# Editing a minibinder against Cys-tRNA(Pro)/Cys-tRNA(Cys) deacylase

The target was Cys-tRNA(Pro)/Cys-tRNA(Cys) deacylase from Alphaproteobacteria.

Target sequence: MSKRTPATSAMDKAKKPFELLEYQYDPNAASIGLHAAQSMGLPPSQVFKTLMVTAGDEAMIAVVPSDHELNLKALAHATDKKSVQMMAVHDAERLSGYKVGGISPLGQKKRLRTTFDQSALLLPFIVVNGGQRGLQIKAAPLDLIEATGAIVASIATK

Starting binder: HRRRERDEEELIEFLLRQIQLFLEAFQEIREFSKRKNSPEVEEDQDRLHRLIEQLIRLLQNPDPNNIREIRRRQRRLSRFIRRLRRKYGFEVD

Predicted starting complex, target first:
């Protein structure tokens, strides 16, 4: 593996196997996750996007299929929060240490509460951002869940 | 449409809910392991990981003939988690 990011380091520290996938990043794409899936020739339901949210003073991470949207009420329920809202892009970049289009649930500057959509468990492998634009990590969902300390819940909506 | 398909879907949803609860318990024990730093706690966590992984693999290949095996494994894992919680003082009934 020739590329190193905080995300790949997190998988190495967790001693979890993974594969790196590369694609041509398009900064003008309307949906980064759907473009990545298309470019890699993968089903959009197998490529998961990383979204940063806030619940009061707490920052949290949600990981959902690229062909779905985050259900904010479901996430609030799953995390015992009254409400959850999307984090502004510049705040997400500052808190995560990543740039938009390269935000990974792995290797964040600070460990944040992370929730994967439960559909991940139905797939032998899923793909998440590798911590850099144009870079993705393919791994078993349980390995990613363990490397992030995540829980799972039904948090995606069409 | 078909009764078997609907029963299989209901079982999958039930097991997804159970695995959600198992992963919450797993993270709870993992956080305790960090504070305790004990080889015994780490071995219990590794065993819990393997049991959850086995259940997930059965869920990924659902078959009506496997439903009893899946339910048996779910119950065993539930009992194991309860035992670990009592062992480490998280819960007492």
């Amino acid at each position: 593996m020739s590329k190193r990011t905080p995300a790949t380091s997190a998988m190495d520290k967790a001693k979890k196997p993974f594969e790196l996938l590369e694609y041509q990043y398009d900064p003008n794409a309307a949906s980064i996750g759907l473009h990545a899936a298309q470019s890699m020739g993968l089903p959009p339901s197998q490529v998961f996007k990383t979204l940063m949210v806030t619940a009061g003073d707490e920052a949290m991470i949600a990981v959902v299929p690229s062909d779905h949207e985050l259900n904010l009420k479901a996430l609030a329920h799953a995390t015992d929060k009254k409400s959850v809202q999307m984090m502004a892009v510049h705040d997400a970049e500052r808190l995560s240490g990543y740039k938009v289009g390269g935000i990974s649930p792995l290797g964040q500057k600070k460990r944040l509460r992370t929730t994967f959509d439960q559909s991940a468990l139905l797939l032998p492998f899923i793909v998440v951002n590798g911590g850099q634009r144009g870079l993705q990590i393919k791994a078993a969902p349980l390995d990613l869940i363990e490397a992030t300390g995540a829980i799972v819940a039904s948090i995606a909506t069409k | 449409h078909r009764r078997r398909e609907r029963d299989e879907e209901e079982l999958i949803e039930f097991l997804l809910r159970q695995i959600q609860l198992f992963l919450e318990a797993f993270q709870e024990i993992r956080e305790f392991s960090k504070r305790k730093n004990s080889p015994e706690v780490e071995e219990d966590q590794d065993r819990l990981h393997r049991l959850i992984e086995q259940l997930i693999r059965l869920l990924q290949n659902p078959d009506p003939n496997n439903i009893r095996e899946i339910r048996r494994r779910q119950r065993r894992l539930s009992r194991f988690i309860r035992r670990l919680r009592r062992k480490y003082g998280f819960e007492v009934d």

Every structure and binding effect described here was computed, not measured.

## 1. E24F

With E24F, predicted affinity was maintained. Glu24, in the binder's first helix, had rested against the target's Ile151, which the phenylalanine only grazed. Binder Gln20 gained a hydrogen bond to target Gln118, but the starting design remained the incumbent.

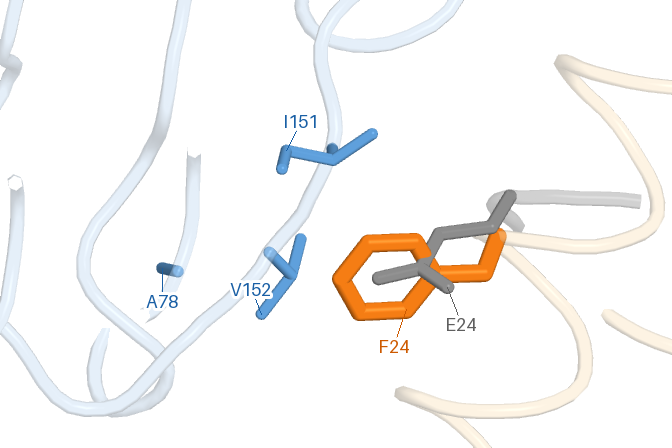
E24F near target Ala78, Ile151 and Val152, with the old side chain gray, the new one orange and target residues blue. The close-ups each come from a single predicted structure, whose polar contacts are dashed; only those that persist from model to model count as bonds in the text.

## 2. E53T

Relative to the incumbent, E53T left modelled binding about the same. Glu53, in the binder's second helix, had lain against target Leu142, which the shorter threonine hardly reached. Binder Phe26, Gln27 and Arg30 also lost contacts with target Glu146 and Ala150, at no evident cost. The edit was not kept.

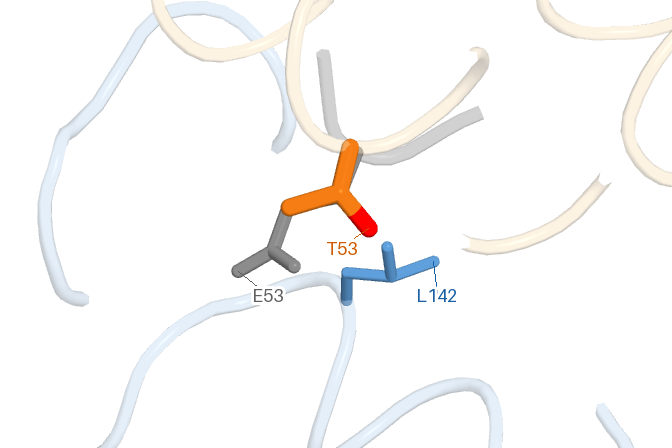
E53T beside target Leu142.

## 3. I56K/L59F

In this model, I56K/L59F appeared to leave the binder far worse at binding. Ile56 and Leu59, in the second helix, had met target Leu142 and Leu122 respectively; the variant had no reliable docking position and was dropped. A charge against leucine or an oversized ring could have been responsible.

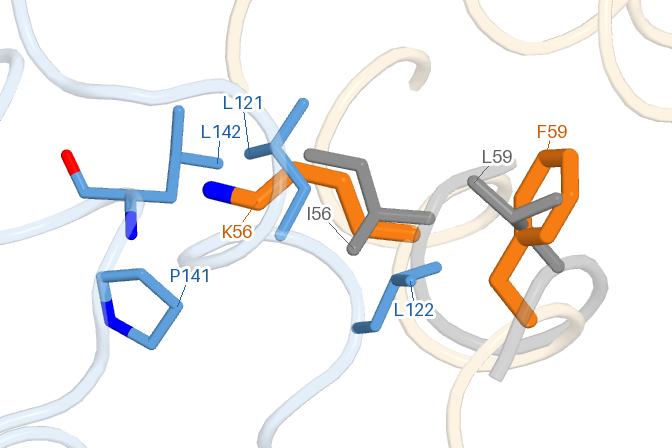
I56K/L59F laid onto the earlier pose, with target Leu121, Leu122, Pro141 and Leu142.

## 4. Q27N/Q60K

Predicted affinity held roughly level with Q27N/Q60K. In the first helix, the shorter Asn27 hydrogen-bonded to the backbone of target Gly149 instead of Ala150. In the second, Lys60 still touched target Leu122 but lacked glutamine's hydrogen bonds to the Leu121 and Leu123 backbone. A new salt bridge from binder Glu42 to target Lys15 may have compensated. The incumbent stood.

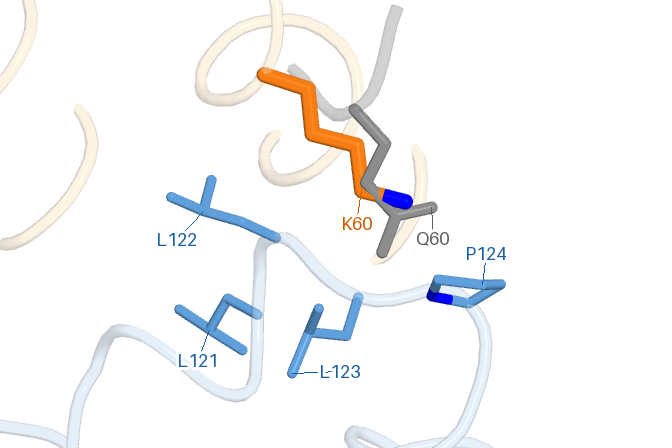
Q60K beside target Leu121, Leu122, Leu123 and Pro124.

## 5. K34Y

For K34Y, computed binding improved on the incumbent. Lys34, in a binder loop, had sat near target Arg111, positive charge facing positive charge. The neutral tyrosine made no lasting target contact, so relief of repulsion was a possible explanation. This variant became the incumbent.

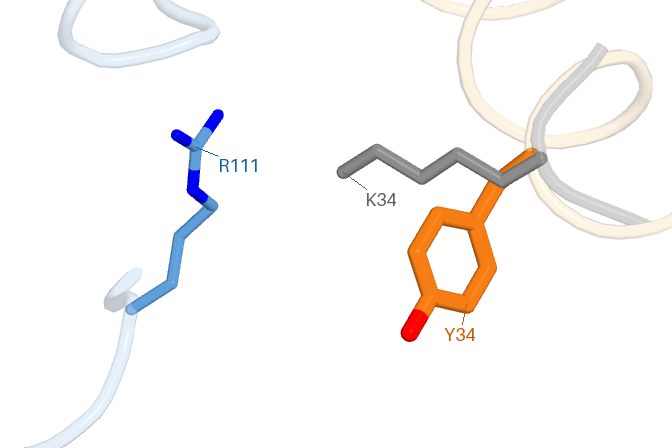
K34Y near target Arg111.

## 6. L16K/R30L

L16K/R30L appeared to make the binder far worse at binding in the model. In the first helix, Leu16 had nestled against target Gln118 and Leu121, while Arg30 had hydrogen-bonded to the Glu146 backbone despite lying near the positive Arg111. The variant could not be placed with confidence and was discarded. Either lost interaction might have mattered.

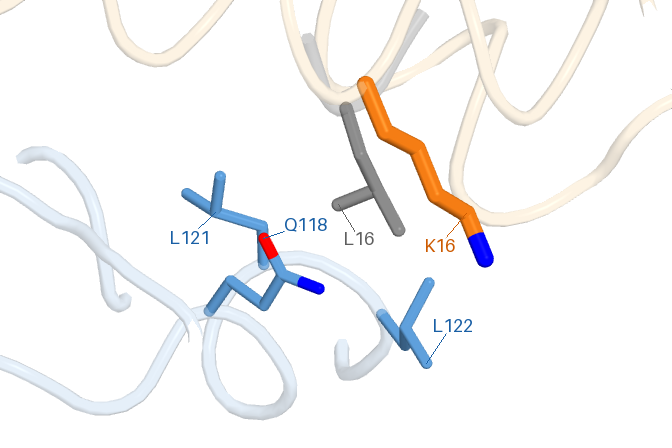
L16K laid onto the earlier pose, with target Gln118, Leu121 and Leu122.

## 7. E53R

With E53R, predicted affinity worsened. The arginine retained contact with target Leu142 and formed salt bridges with Asp143 and Glu146, but approached the positive Lys16. Binder residues 12, 13 and 16 gained contacts, while Leu23 and Glu24 came away from target Ile145, Val152 and Ile151. That lost packing may have outweighed the salt bridges, and the edit was set aside.

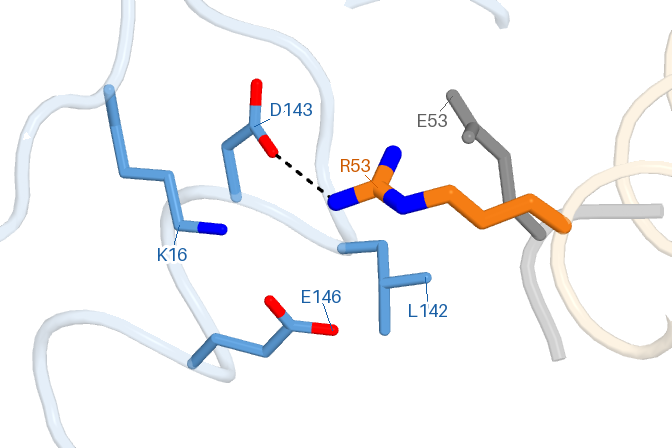
E53R among target Lys16, Leu142, Asp143 and Glu146.

## 8. I12E/E53S

Against the incumbent, I12E/E53S weakened modelled binding. Glu12, in the first helix, pressed on target Leu122, which isoleucine had only brushed, while the small Ser53 nearly lost touch with Leu142. Since threonine had been tolerated at 53, the new charge against leucine was a plausible cause, though untested alone. Neither edit was kept.

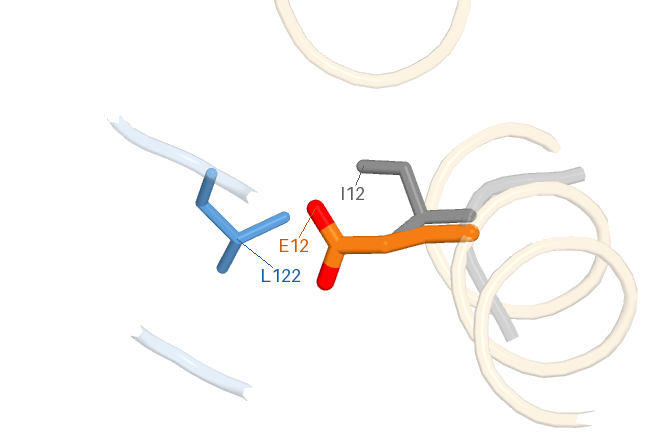
I12E beside target Leu122.

## 9. R30L/Q60R

In this model, R30L/Q60R appeared to leave binding far weaker. Binder Arg30 and Gln60 had both hydrogen-bonded to target backbone, at Glu146 and at Leu121 and Leu123 respectively. No dependable complex emerged, and the incumbent stayed. Leucine's side chain cannot hydrogen-bond and arginine is much longer than glutamine, so either edit could have contributed.

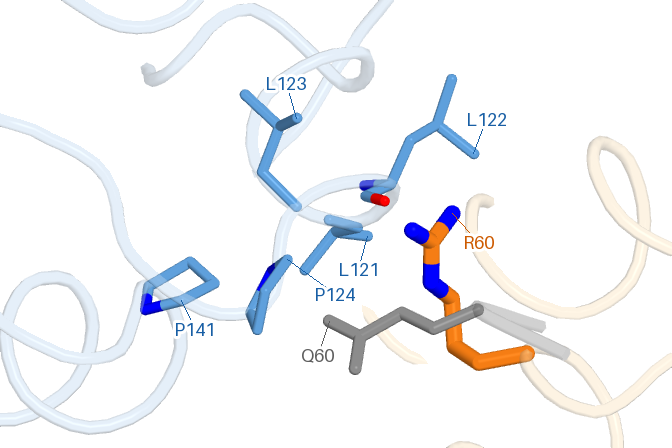
Q60R laid onto the earlier pose, with target Leu121 to Pro124 and Pro141.

## 10. E31R/H49R

Predicted affinity improved with E31R/H49R. His49, in the second helix, had touched target Leu142 and hydrogen-bonded to Glu146. Arg49 still lay against these residues and formed salt bridges with Asp143 and Glu146, despite nearby Lys16. Binder Gln27 gained a hydrogen bond to the target's Ile145 backbone, and Arg30 no longer sat near target Arg111, although binder Ile52 lost contact with Leu142.

Position 31, in the first helix, had no stable target contact before or after. The contacts therefore pointed toward Arg49, but no variant separated the edits. Both joined K34Y in the new incumbent.

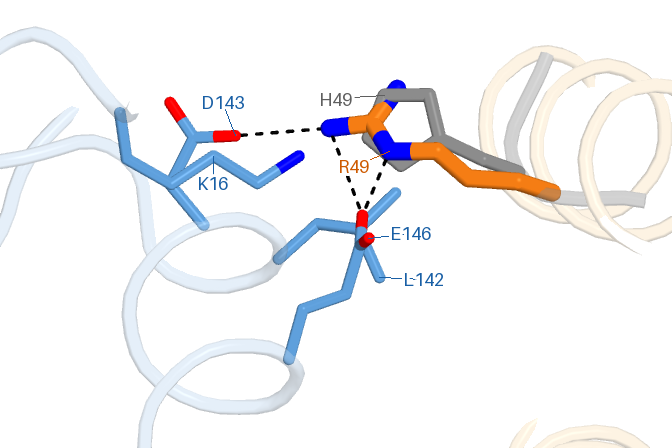
H49R among target Lys16, Leu142, Asp143 and Glu146.

## 11. Q27W

For Q27W, computed binding deteriorated relative to the incumbent. Tryptophan lay against target Glu146 and Gly149 and kept glutamine's hydrogen bond to the Ala150 backbone, but not the one to Ile145. Despite some gains elsewhere, binder Arg30 lost its hydrogen bond, and Glu24 and Leu59 lost packing contacts. The bulky ring probably disturbed the fit, and Gln27 was retained.

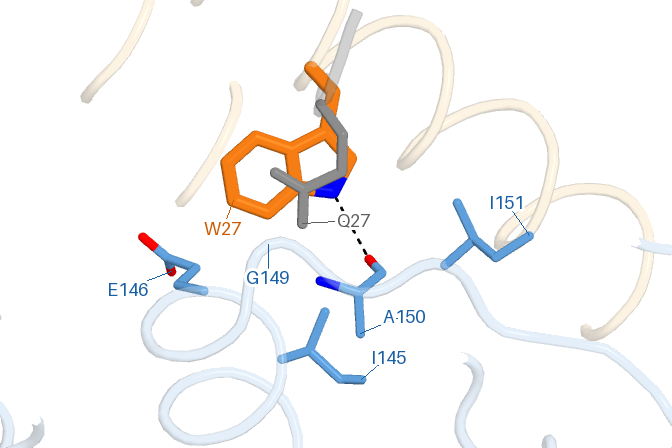
Q27W beside target Ile145, Glu146, Gly149, Ala150 and Ile151.

## 12. Y34K

Y34K appeared to leave the modelled binder no better or worse at binding. Restoring the loop lysine brought back the like-charge pairing with target Arg111. That repulsion seemed to matter little in this background, and the contacts did not explain the contrast with variant 5. Tyr34 stayed.

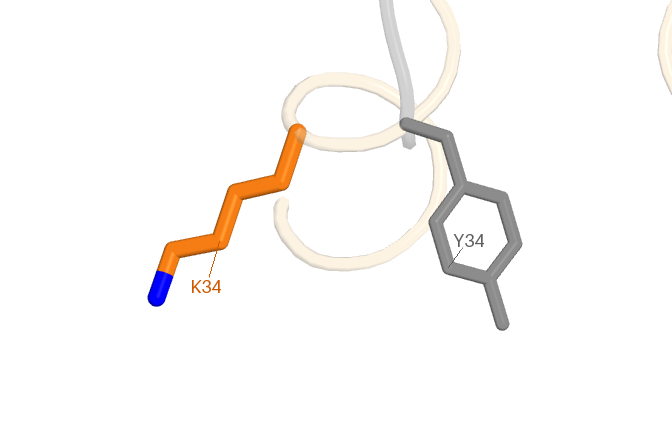
Y34K, with no target residue close enough to be drawn.

## 13. L16Q

With L16Q, predicted affinity fell sharply. Leucine had fitted against target Gln118 and Leu121, whereas the glutamine variant found no convincing bound position and was dropped. This lone edit suggested that position 16 needed a nonpolar side chain, consistent with the earlier lysine variant.

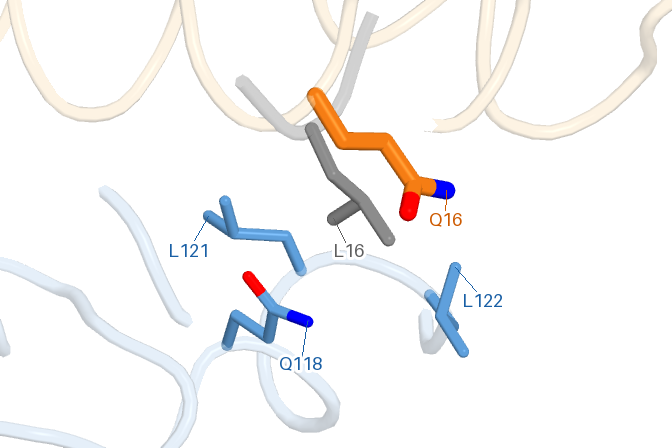
L16Q laid onto the earlier pose, with target Gln118, Leu121 and Leu122.

## 14. R30K/Q60D

Compared with the incumbent, R30K/Q60D greatly weakened modelled binding, and the variant's placement was uncertain. Lysine kept Arg30's charge but had less reach toward the target's Glu146 backbone. Aspartate, unlike Gln60, could not donate hydrogen bonds to backbone carbonyls around target Leu121 and Leu123. Either might explain the result, and neither was kept.

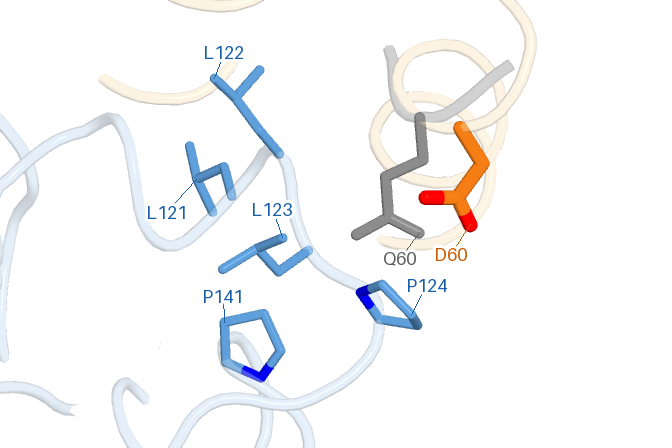
Q60D laid onto the earlier pose, with target Leu121 to Pro124 and Pro141.

## 15. Q60F

In this model, Q60F appeared to leave the binder far worse at binding. Phenylalanine could not reproduce glutamine's hydrogen bonds to the target's Leu121 and Leu123 backbone, and no trustworthy pose resulted. Because lysine had been tolerated without those bonds in variant 4, the ring's rigid bulk probably mattered too. Gln60 remained.

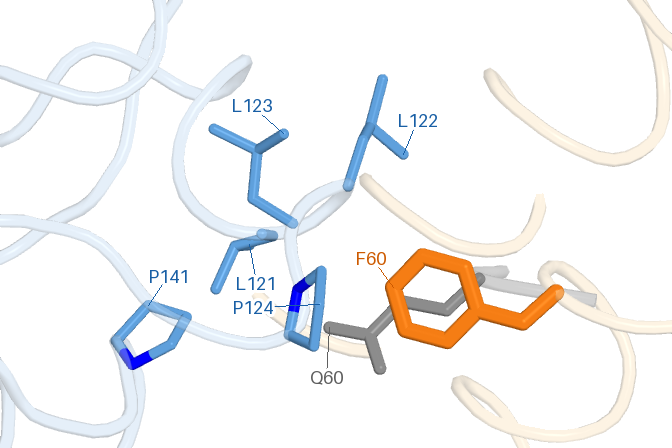
Q60F near target Leu121 to Pro124 and Pro141.

## 16. E24I/R30L

Predicted affinity worsened greatly with E24I/R30L. Ile24 only skimmed target Ile151, Leu30 scarcely reached Glu146 and lacked arginine's backbone hydrogen bond, and binder Gln20 slipped off target Ala153. Similarly loose contact at position 24 had been harmless in variant 1, making R30L the likelier cause. The incumbent was unchanged.

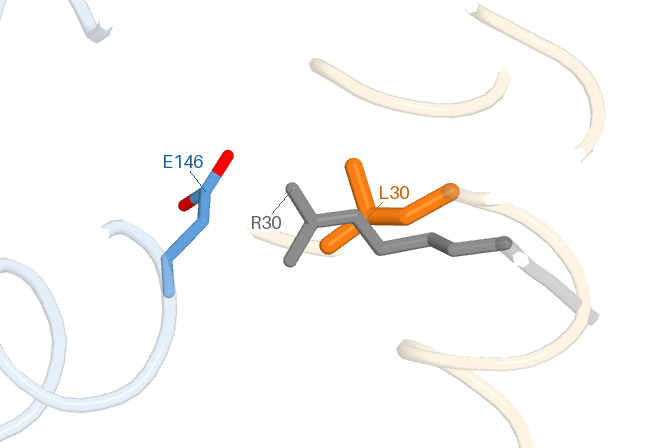
R30L beside target Glu146.

## What the predictions favor

The best design was variant 10, carrying E31R/K34Y/H49R. Its interface was confidently modelled, and its predicted binding was far better than the starting design's.

Final binder: HRRRERDEEELIEFLLRQIQLFLEAFQEIRRFSYRKNSPEVEEDQDRLRRLIEQLIRLLQNPDPNNIREIRRRQRRLSRFIRRLRRKYGFEVD

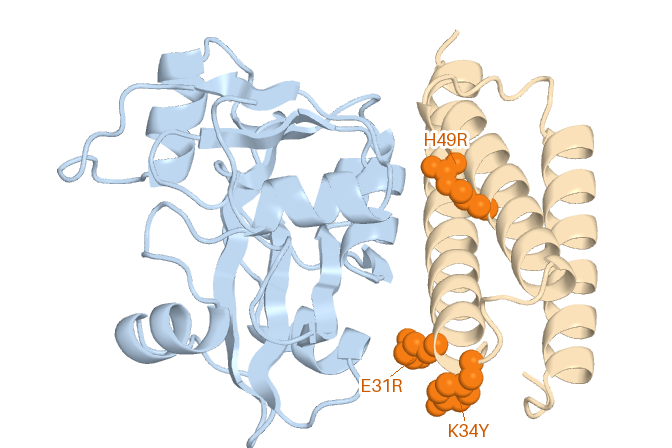
The final complex, with the target pale blue, the binder pale orange and side chains that differ from the start as orange spheres.

The predictions favored aliphatic binder side chains against the target's hydrophobic surface: Leu16, Ile19, Ile56 and Leu59 around Leu121, Leu122 and Leu142, and Leu23 against Ile145 and Val152. The evidence was most direct for Leu16; Ile19 and Leu23 were never edited.

Around that core, they favored polar side chains able to reach target backbone: Gln27, Arg30 and Gln60. Every variant replacing Arg30 fared far worse, though each carried another edit. Arginine at 49, introduced alongside Arg31, appeared well placed for target Asp143 and Glu146. Position 24 tolerated phenylalanine, 53 tolerated threonine, and the benefit of Tyr34 depended on the background.

The predictions argued against polar or charged residues at 16, large aromatic rings at 27 or 60, and arginine at 53, where salt bridges came with a loss of hydrophobic packing elsewhere.